Reading a minibinder interface, side chain by side chain

A phenylalanine projects from a helix near the end of the target, and hydrophobic side chains from two binder helices gather around it. The target is the putative 30 kDa subunit of NADH dehydrogenase from Thermotogota, and its partner is a 79-residue minibinder. Every structure and outcome here comes from computation, with no assay behind it.

Target sequence: MCMTNSMSDALKTLEVFRPEVEEIDEREVKLSVAPDRVIAVLETLKSLGYSHLSLMTCIDWIEDSQFELVYILFSWKDGGKFIVTTRIDRNNPQFVTVKEIWPVARFYEREIHEFFGVKFSGNEDMKPLFLELWDDKPPLRKDFDPLEYSRRKFPGREYQKDVIDEAKKIFRGEING

Starting binder: GEEFKFFNSLSPQAQRLFFRILTEALYEKLEKGKLDEDEVFDQLLNLFIVIAMKYGGEKPVTKEDFFDLVEYAVKILNQ

Predicted structure:
């Protein structure tokens, strides 16, 4: 498996930030980076041509009491993709905004705030994009119980166990098939 | 027939949340080496309940709507 020359050169430039590198395939590399080095890594990759922030998302590592912030950078020149990640404290989740690097990030950060509760310093407009009148823990956290919430908020609504069980069988049976 | 009619009827915001769930699952699989099927299903159920809450008073959602969402997720994850 051989990275593109551009991606290989980028990795050499990034060595000073001591990322943990995982080569996923010829055009996809994951970089795990200490939180205080993320901005420098992102700006460096942008300057090297990986200038498109395709997505920003969050993974709940509840077993480690961490969230993982994920930044997906893409280059139109070589089709190469860098997945830059960092771990933050799940119990006081906050990070610096990257909206000054990519204006589109303000919307990704609002979504992550809405669904995981991460506070992005420098991005003060944290109005909900989707969940109006939400009054419980952020619903993409792994310790959110959607059936308990629904029963409490909509006590006249019946979520039939056989429907949920049937849907789960479909999912498990087809995903492994 | 028209496949995935419910998914295609969702707002752009709901569709993005759906793809966010799948993308997060795939990157988690990358780190763990396997897909956590129960967790992914729970997040899809979460999304469906959130959609039902937002729209349930005006347009009732159905079990077939949930099956549609689940089946589309399977299609994407099997690619």
């Amino acid at each position: 498996m051989c990275m593109t020359n551009s991606m290989s050169d980028a990795l050499k430039t990034l060595e000073v930030f001591r990322p943990e590198v995982e080569e996923i395939d010829e055009r996809e590399v994951k970089l795990s980076v200490a939180p205080d080095r993320v901005i420098a890594v992102l700006e460096t990759l942008k300057s090297l041509g990986y200038s498109h922030l395709s997505l920003m998302t969050c993974i709940d590592w509840i077993e480690d009491s961490q969230f993982e912030l994920v930044y997906i950078l893409f280059s139109w020149k070589d089709g190469g993709k860098f997945i830059v990640t960092t771990r933050i404290d799940r119990n006081n989740p906050q990070f610096v905004t990257v909206k000054e690097i990519w204006p589109v990030a303000r919307f990704y950060e609002r979504e992550i705030h809405e669904f995981f509760g991460v506070k992005f310093s420098g991005n003060e407009d944290m109005k909900p994009l989707f969940l109006e009148l939400w009054d419980d823990k952020p619903p993409l956290r792994k310790d959110f119980d959607p059936l308990e919430y629904s029963r409490r908020k909509f006590p006249g609504r019946e979520y039939q166990k056989d429907v949920i069980d049937e849907a789960k069988k479909i999912f498990r049976g087809e995903i492994n098939g | 027939g028209e496949e995935f009619k419910f998914f295609n009827s969702l707002s752009p915001q709901a569709q993005r949340l759906f793809f966010r769930i799948l993308t997060e699952a795939l990157y988690e699989k990358l780190e763990k080496g396997k897909l956590d099927e129960d967790e992914v299903f729970d997040q899809l159920l979460n999304l469906f309940i959130v959609i039902a809450m937002k729209y349930g008073g005006e347009k009732p959602v159905t079990k077939e709507d949930f099956f549609d969402l689940v089946e589309y997720a399977v299609k994407i994850l099997n690619q």

That phenylalanine is the target's F171, met by binder helices 3 and 4. Binder helix 2 runs from the target's F130 loop across the strand bearing T57, I59 and W61. Each mutant is made from the current lead, initially the starting binder, and compared with it.

What is the expected effect of F41V, in helix 3, on binding?

Result: It is expected to enhance binding greatly, and the mutant becomes the current lead. Phenylalanine lies against the target's I164, A167, K168 and F171, and valine keeps all but I164. Binder L35 and E37 now reach F171, while L44 leaves it. The smaller side chain may let this region settle better against the target helix.

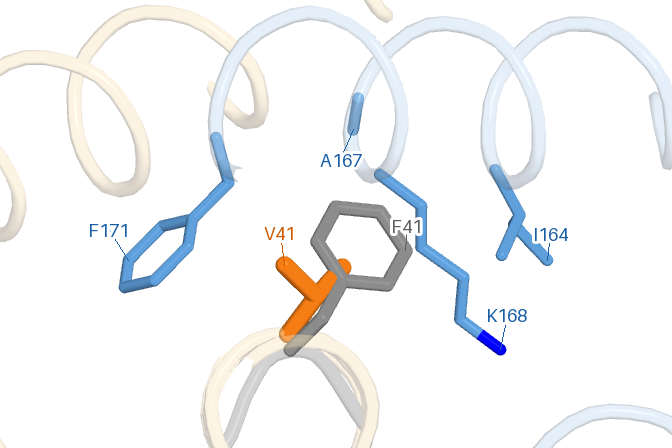
F41V, with the old side chain gray, the new one orange and target I164, A167, K168 and F171 blue. Throughout, dashed lines are the polar contacts of just the one model drawn; the text goes by what most predictions agree on, which may be fewer bonds.

Does I21M, in helix 2, make the binder stick better or worse?

Result: Predicted binding stays roughly where it was, and the lead stands. Isoleucine rests on the target's L140, which methionine only grazes. Contacts come and go elsewhere, perhaps balancing out.

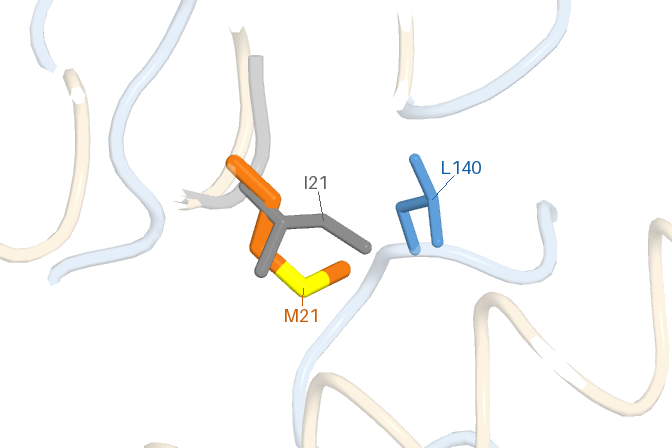
I21M beside target L140.

Do E31D in helix 2 and V50L in helix 3 together help or harm binding?

Result: They harm predicted binding badly and are dropped. The shorter aspartate still touches the target's W61 but loses glutamate's salt bridges to K30 and R87. Leucine keeps valine's contacts with target F115, L131, W134 and P139 but loses F130. Either change could be responsible.

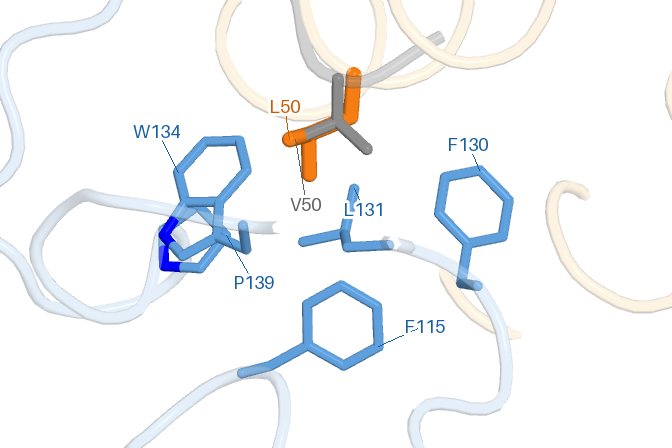
V50L among target F115, F130, L131, W134 and P139.

Would A52I in helix 3, with L77V in helix 4, tighten or loosen the grip?

Result: The modelled grip loosens sharply, so neither is kept. Isoleucine meets the target's F154 just as alanine does. Leucine at 77 covers target F171 and I175, whereas valine scarcely reaches F171. Lost cover there, or extra bulk at 52, may explain the fall.

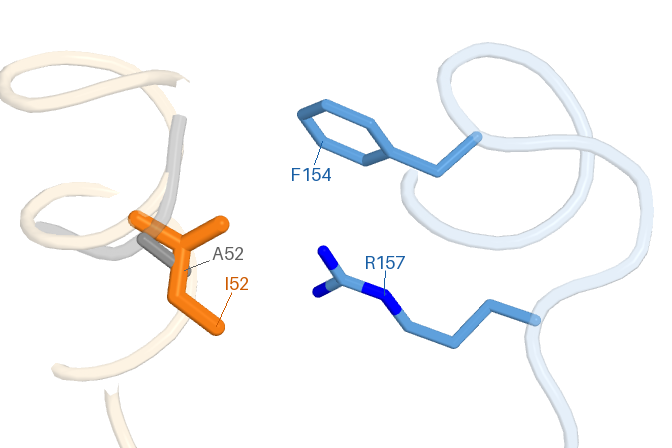
A52I near target F154 and R157.

Is F67Y, in helix 4, a gain, a loss or a wash?

Result: A predicted wash, leaving the lead as it is. Both rings lie along the target's V163, E166 and A167, and tyrosine adds I170. This surface seems to accept the hydroxyl without rewarding it.

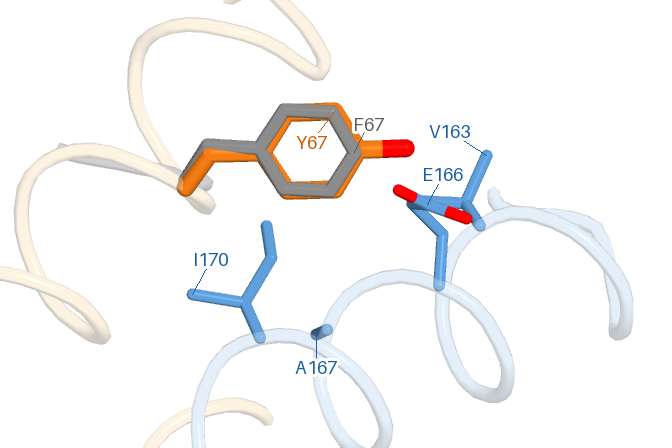
F67Y alongside target V163, E166, A167 and I170.

What should we expect from E24N in helix 2 combined with E71R in helix 4?

Result: The pair is expected to enhance binding, and both enter the lead. Asparagine keeps glutamate's contact with target I59 and adds hydrogen bonds to T57 and the backbone of C58. An amide can both donate and accept such bonds, which suits an exposed strand. Arginine at 71 only brushes the target, but it removes a negative charge close to target E174. Either change, or both, may supply the benefit.

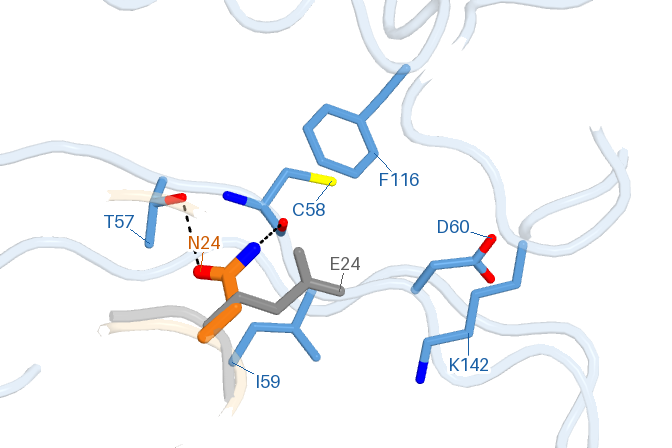
E24N with target T57, C58, I59 and nearby residues.

Does the binder stick better or worse with Q13S and K32L, both in helix 2?

Result: Much worse, by prediction, and the mutant is set aside. Glutamine leans on the target's F130 and lysine on its W61, while neither replacement holds a steady contact. Long polar side chains can lay their carbon stems against aromatic rings, which may be what is lost at one or both sites.

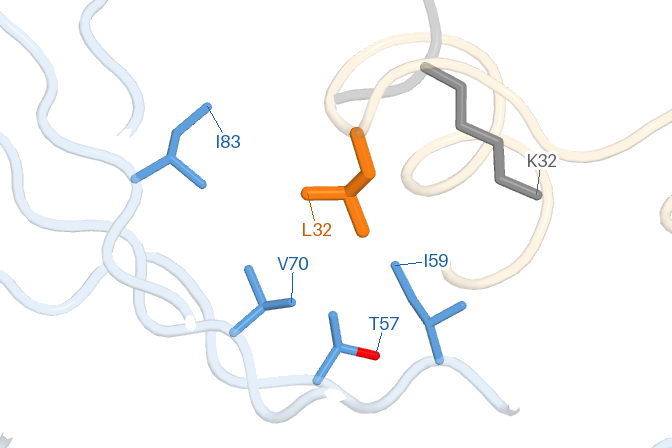
K32L, with the old binder laid onto the new pose, and target T57, I59, V70 and I83.

Does pairing E31K in helix 2 with K54Y in helix 3 help or harm?

Result: Neither, really, in the prediction, so the lead holds. Lysine at 31 stays on target W61 and ends a like-charge pairing with E68, but turns the salt bridge with R87 into another such pairing. At 54, tyrosine trades contact and a backbone hydrogen bond with target F130 for L131, E132 and W134, bonding to the E132 backbone. The effects may cancel, or each may be small.

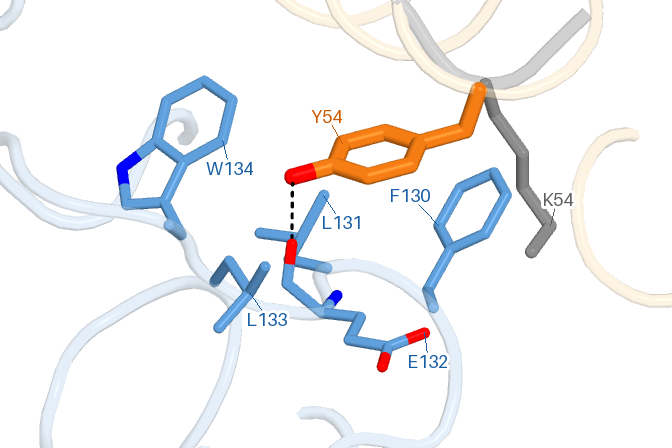
K54Y by the target loop from F130 to W134.

Do L45F and M53F, both in helix 3, add up to a gain, a loss or a wash?

Result: A predicted gain, and both are carried forward. The ring at 45 keeps the target's P146 and I164 and adds L147 and Y159. Position 53 switches from target Y149, K153 and F154 to L131 and W134. In the following binder loop, the backbones of G56 and V61 gain hydrogen bonds to target R157 and Y159. Broad rings plausibly fill these hydrophobic patches better, though the credit cannot be divided.

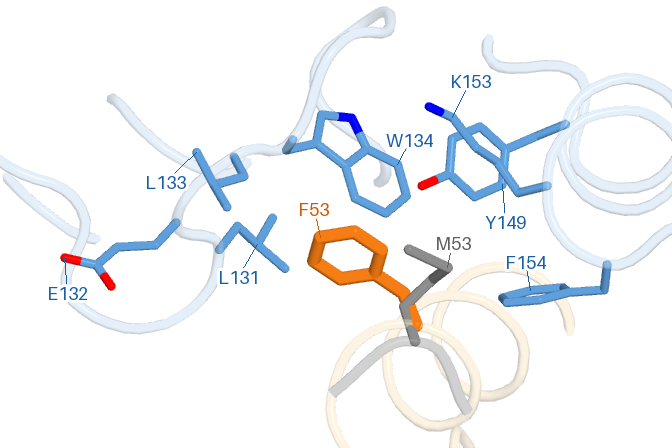
M53F amid target L131, W134, Y149, K153 and F154.

Would L17F in helix 2, with D38L in helix 3, tighten or loosen the hold?

Result: They are predicted to loosen it, and neither stays. Position 17 keeps the target's F115 but exchanges F130 for E111. Leucine at 38 touches target K168 and R172, yet cannot form aspartate's salt bridge to R172. That missing charge is a plausible cost, as is the bulkier ring at 17.

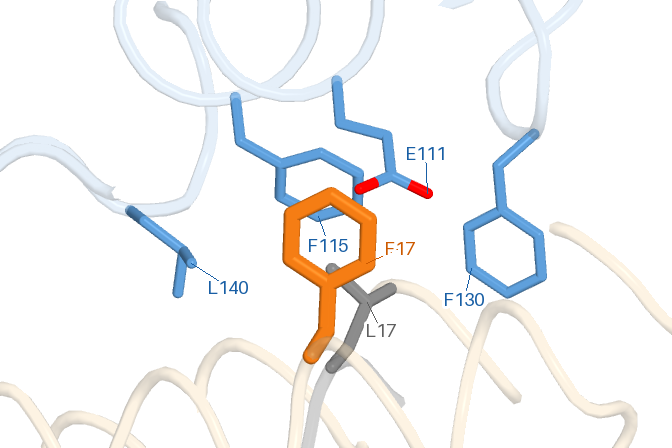
L17F with target E111, F115, F130 and L140.

How does A14L, in helix 2, come out: gain, loss or wash?

Result: A wash, as computed, so alanine remains. Leucine makes fuller contact with the target's F130, but binder V50 loses its own contact with that ring. One may simply substitute for the other.

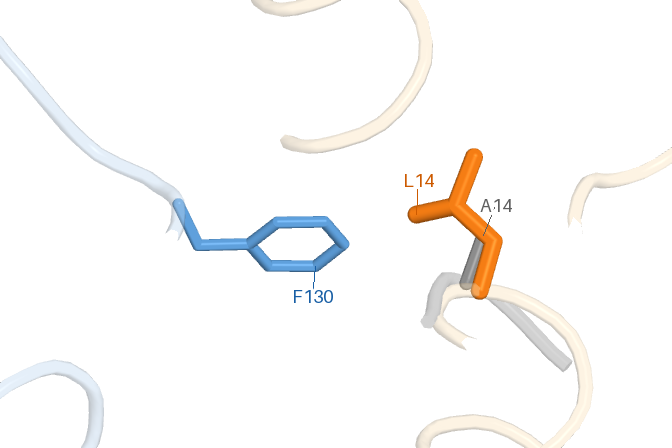
A14L next to target F130.

Is V41D, in helix 3, good or bad news for binding?

Result: Very bad news for predicted binding, and valine stays. Valine nestles against the target's A167, K168 and F171, where aspartate finds no stable partner. The binder's pose shifts, and even distant links break, including binder R16 to target E111 and binder R20 to target T57. Burying a charge here is probably costly, which fits a site that accepts phenylalanine but prefers a compact hydrophobic group.

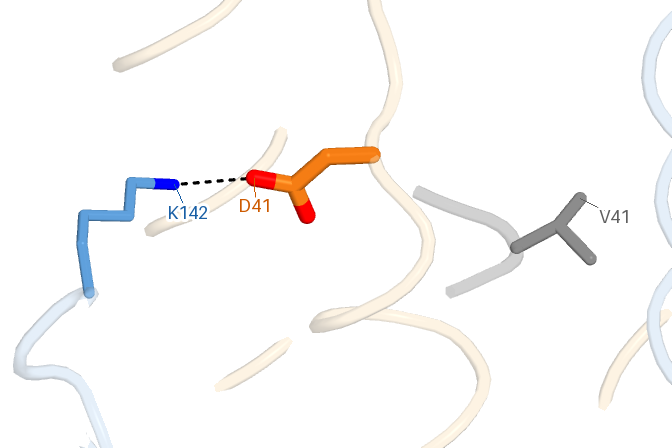
V41D, with the old binder laid onto the new pose, and target K142.

What effect is L17M, in helix 2, expected to have?

Result: Essentially none is expected, and the lead is unchanged. Methionine keeps the target's F115 and swaps F130 for P139 and L140. A flexible hydrophobic chain apparently serves as well as leucine, so losing F130 at this position is unlikely by itself to explain the L17F and D38L mutant.

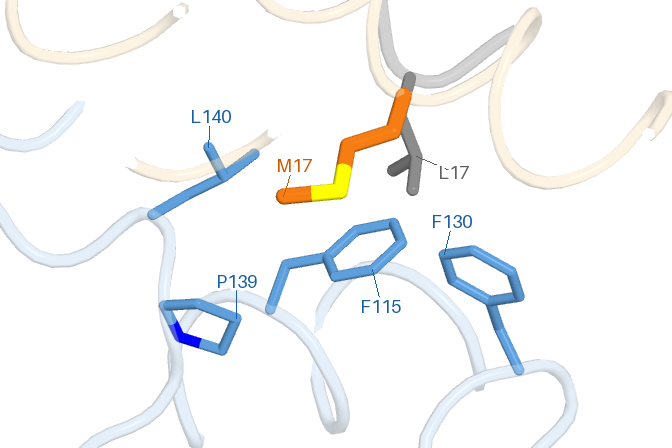
L17M among target F115, F130, P139 and L140.

Does V74K, in helix 4, make the binder stick more or less firmly?

Result: Modelled binding stays about level, and the change is not kept. Valine touches the target's F171, E174 and I175, and lysine retains only F171. Binder R71 also loses the salt bridge it makes to target E174 in the current lead. The contacts do not explain why this costs so little.

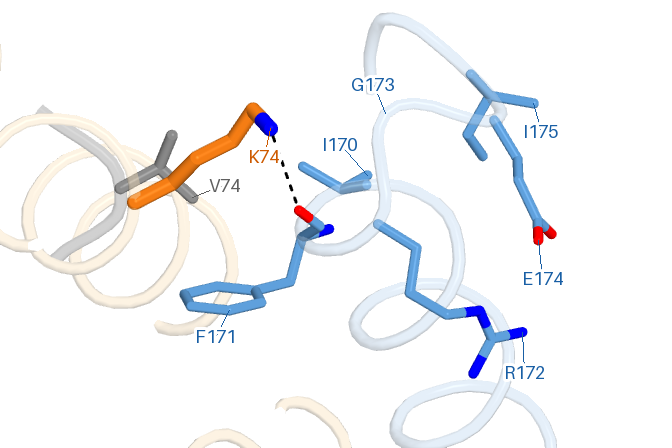
V74K beside the target stretch from I170 to I175.

Does N46K, in helix 3, help or harm binding?

Result: Neither, the prediction says, and asparagine stays. Its hydrogen bond to the backbone of target P139 gives way to one from lysine to the backbone of R141. Contact with target F144 persists and P146 is added. One backbone anchor seems about as useful as the other.

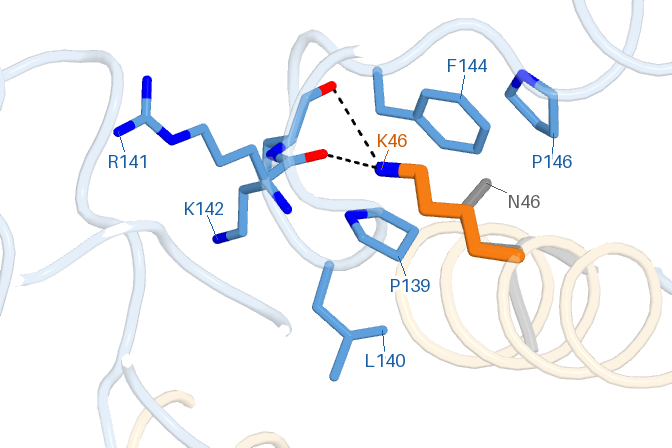
N46K with target P139, R141, F144 and P146.

The best design overall carries E24N, F41V, L45F, M53F and E71R. It is predicted to bind far better than the start, and its interface is modelled with confidence.

Final binder: GEEFKFFNSLSPQAQRLFFRILTNALYEKLEKGKLDEDEVVDQLFNLFIVIAFKYGGEKPVTKEDFFDLVRYAVKILNQ

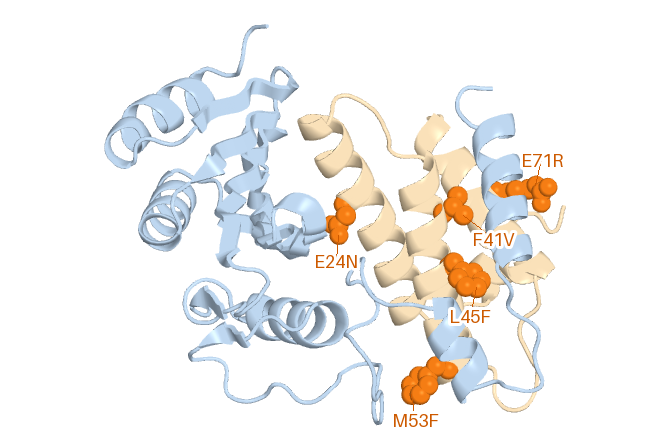
The final complex, with the target pale blue, the binder pale orange and side chains that differ from the start as orange spheres.

What, then, does this target want? Around its F171 helix, the predictions favor a compact hydrophobic residue at binder position 41, the clearest lesson from any single change. Binder L35, V40, V70 and L77 complete that cover, and either phenylalanine or tyrosine serves at 67. Further along helix 3, they favor phenylalanines at 45 and 53, tested only together, facing the target's P146 and Y159 patch and its L131 and W134 patch.

Among polar positions, they favor an amide at binder 24 beside target T57 and C58, paired with arginine at 71 near target E174. The best design also retains salt bridges from binder R16 and R20 to target E111, and from binder D38 to target R172. Binder positions 14, 17, 21, 46 and 74 each tolerate a substitution without benefit.

Above all, the predictions advise against aspartate at 41. They also disfavor E31D with V50L, A52I with L77V, Q13S with K32L and, less severely, L17F with D38L. Each of those pairs gives up a salt bridge or some contact with one of the target's aromatic rings, so both are worth preserving where possible.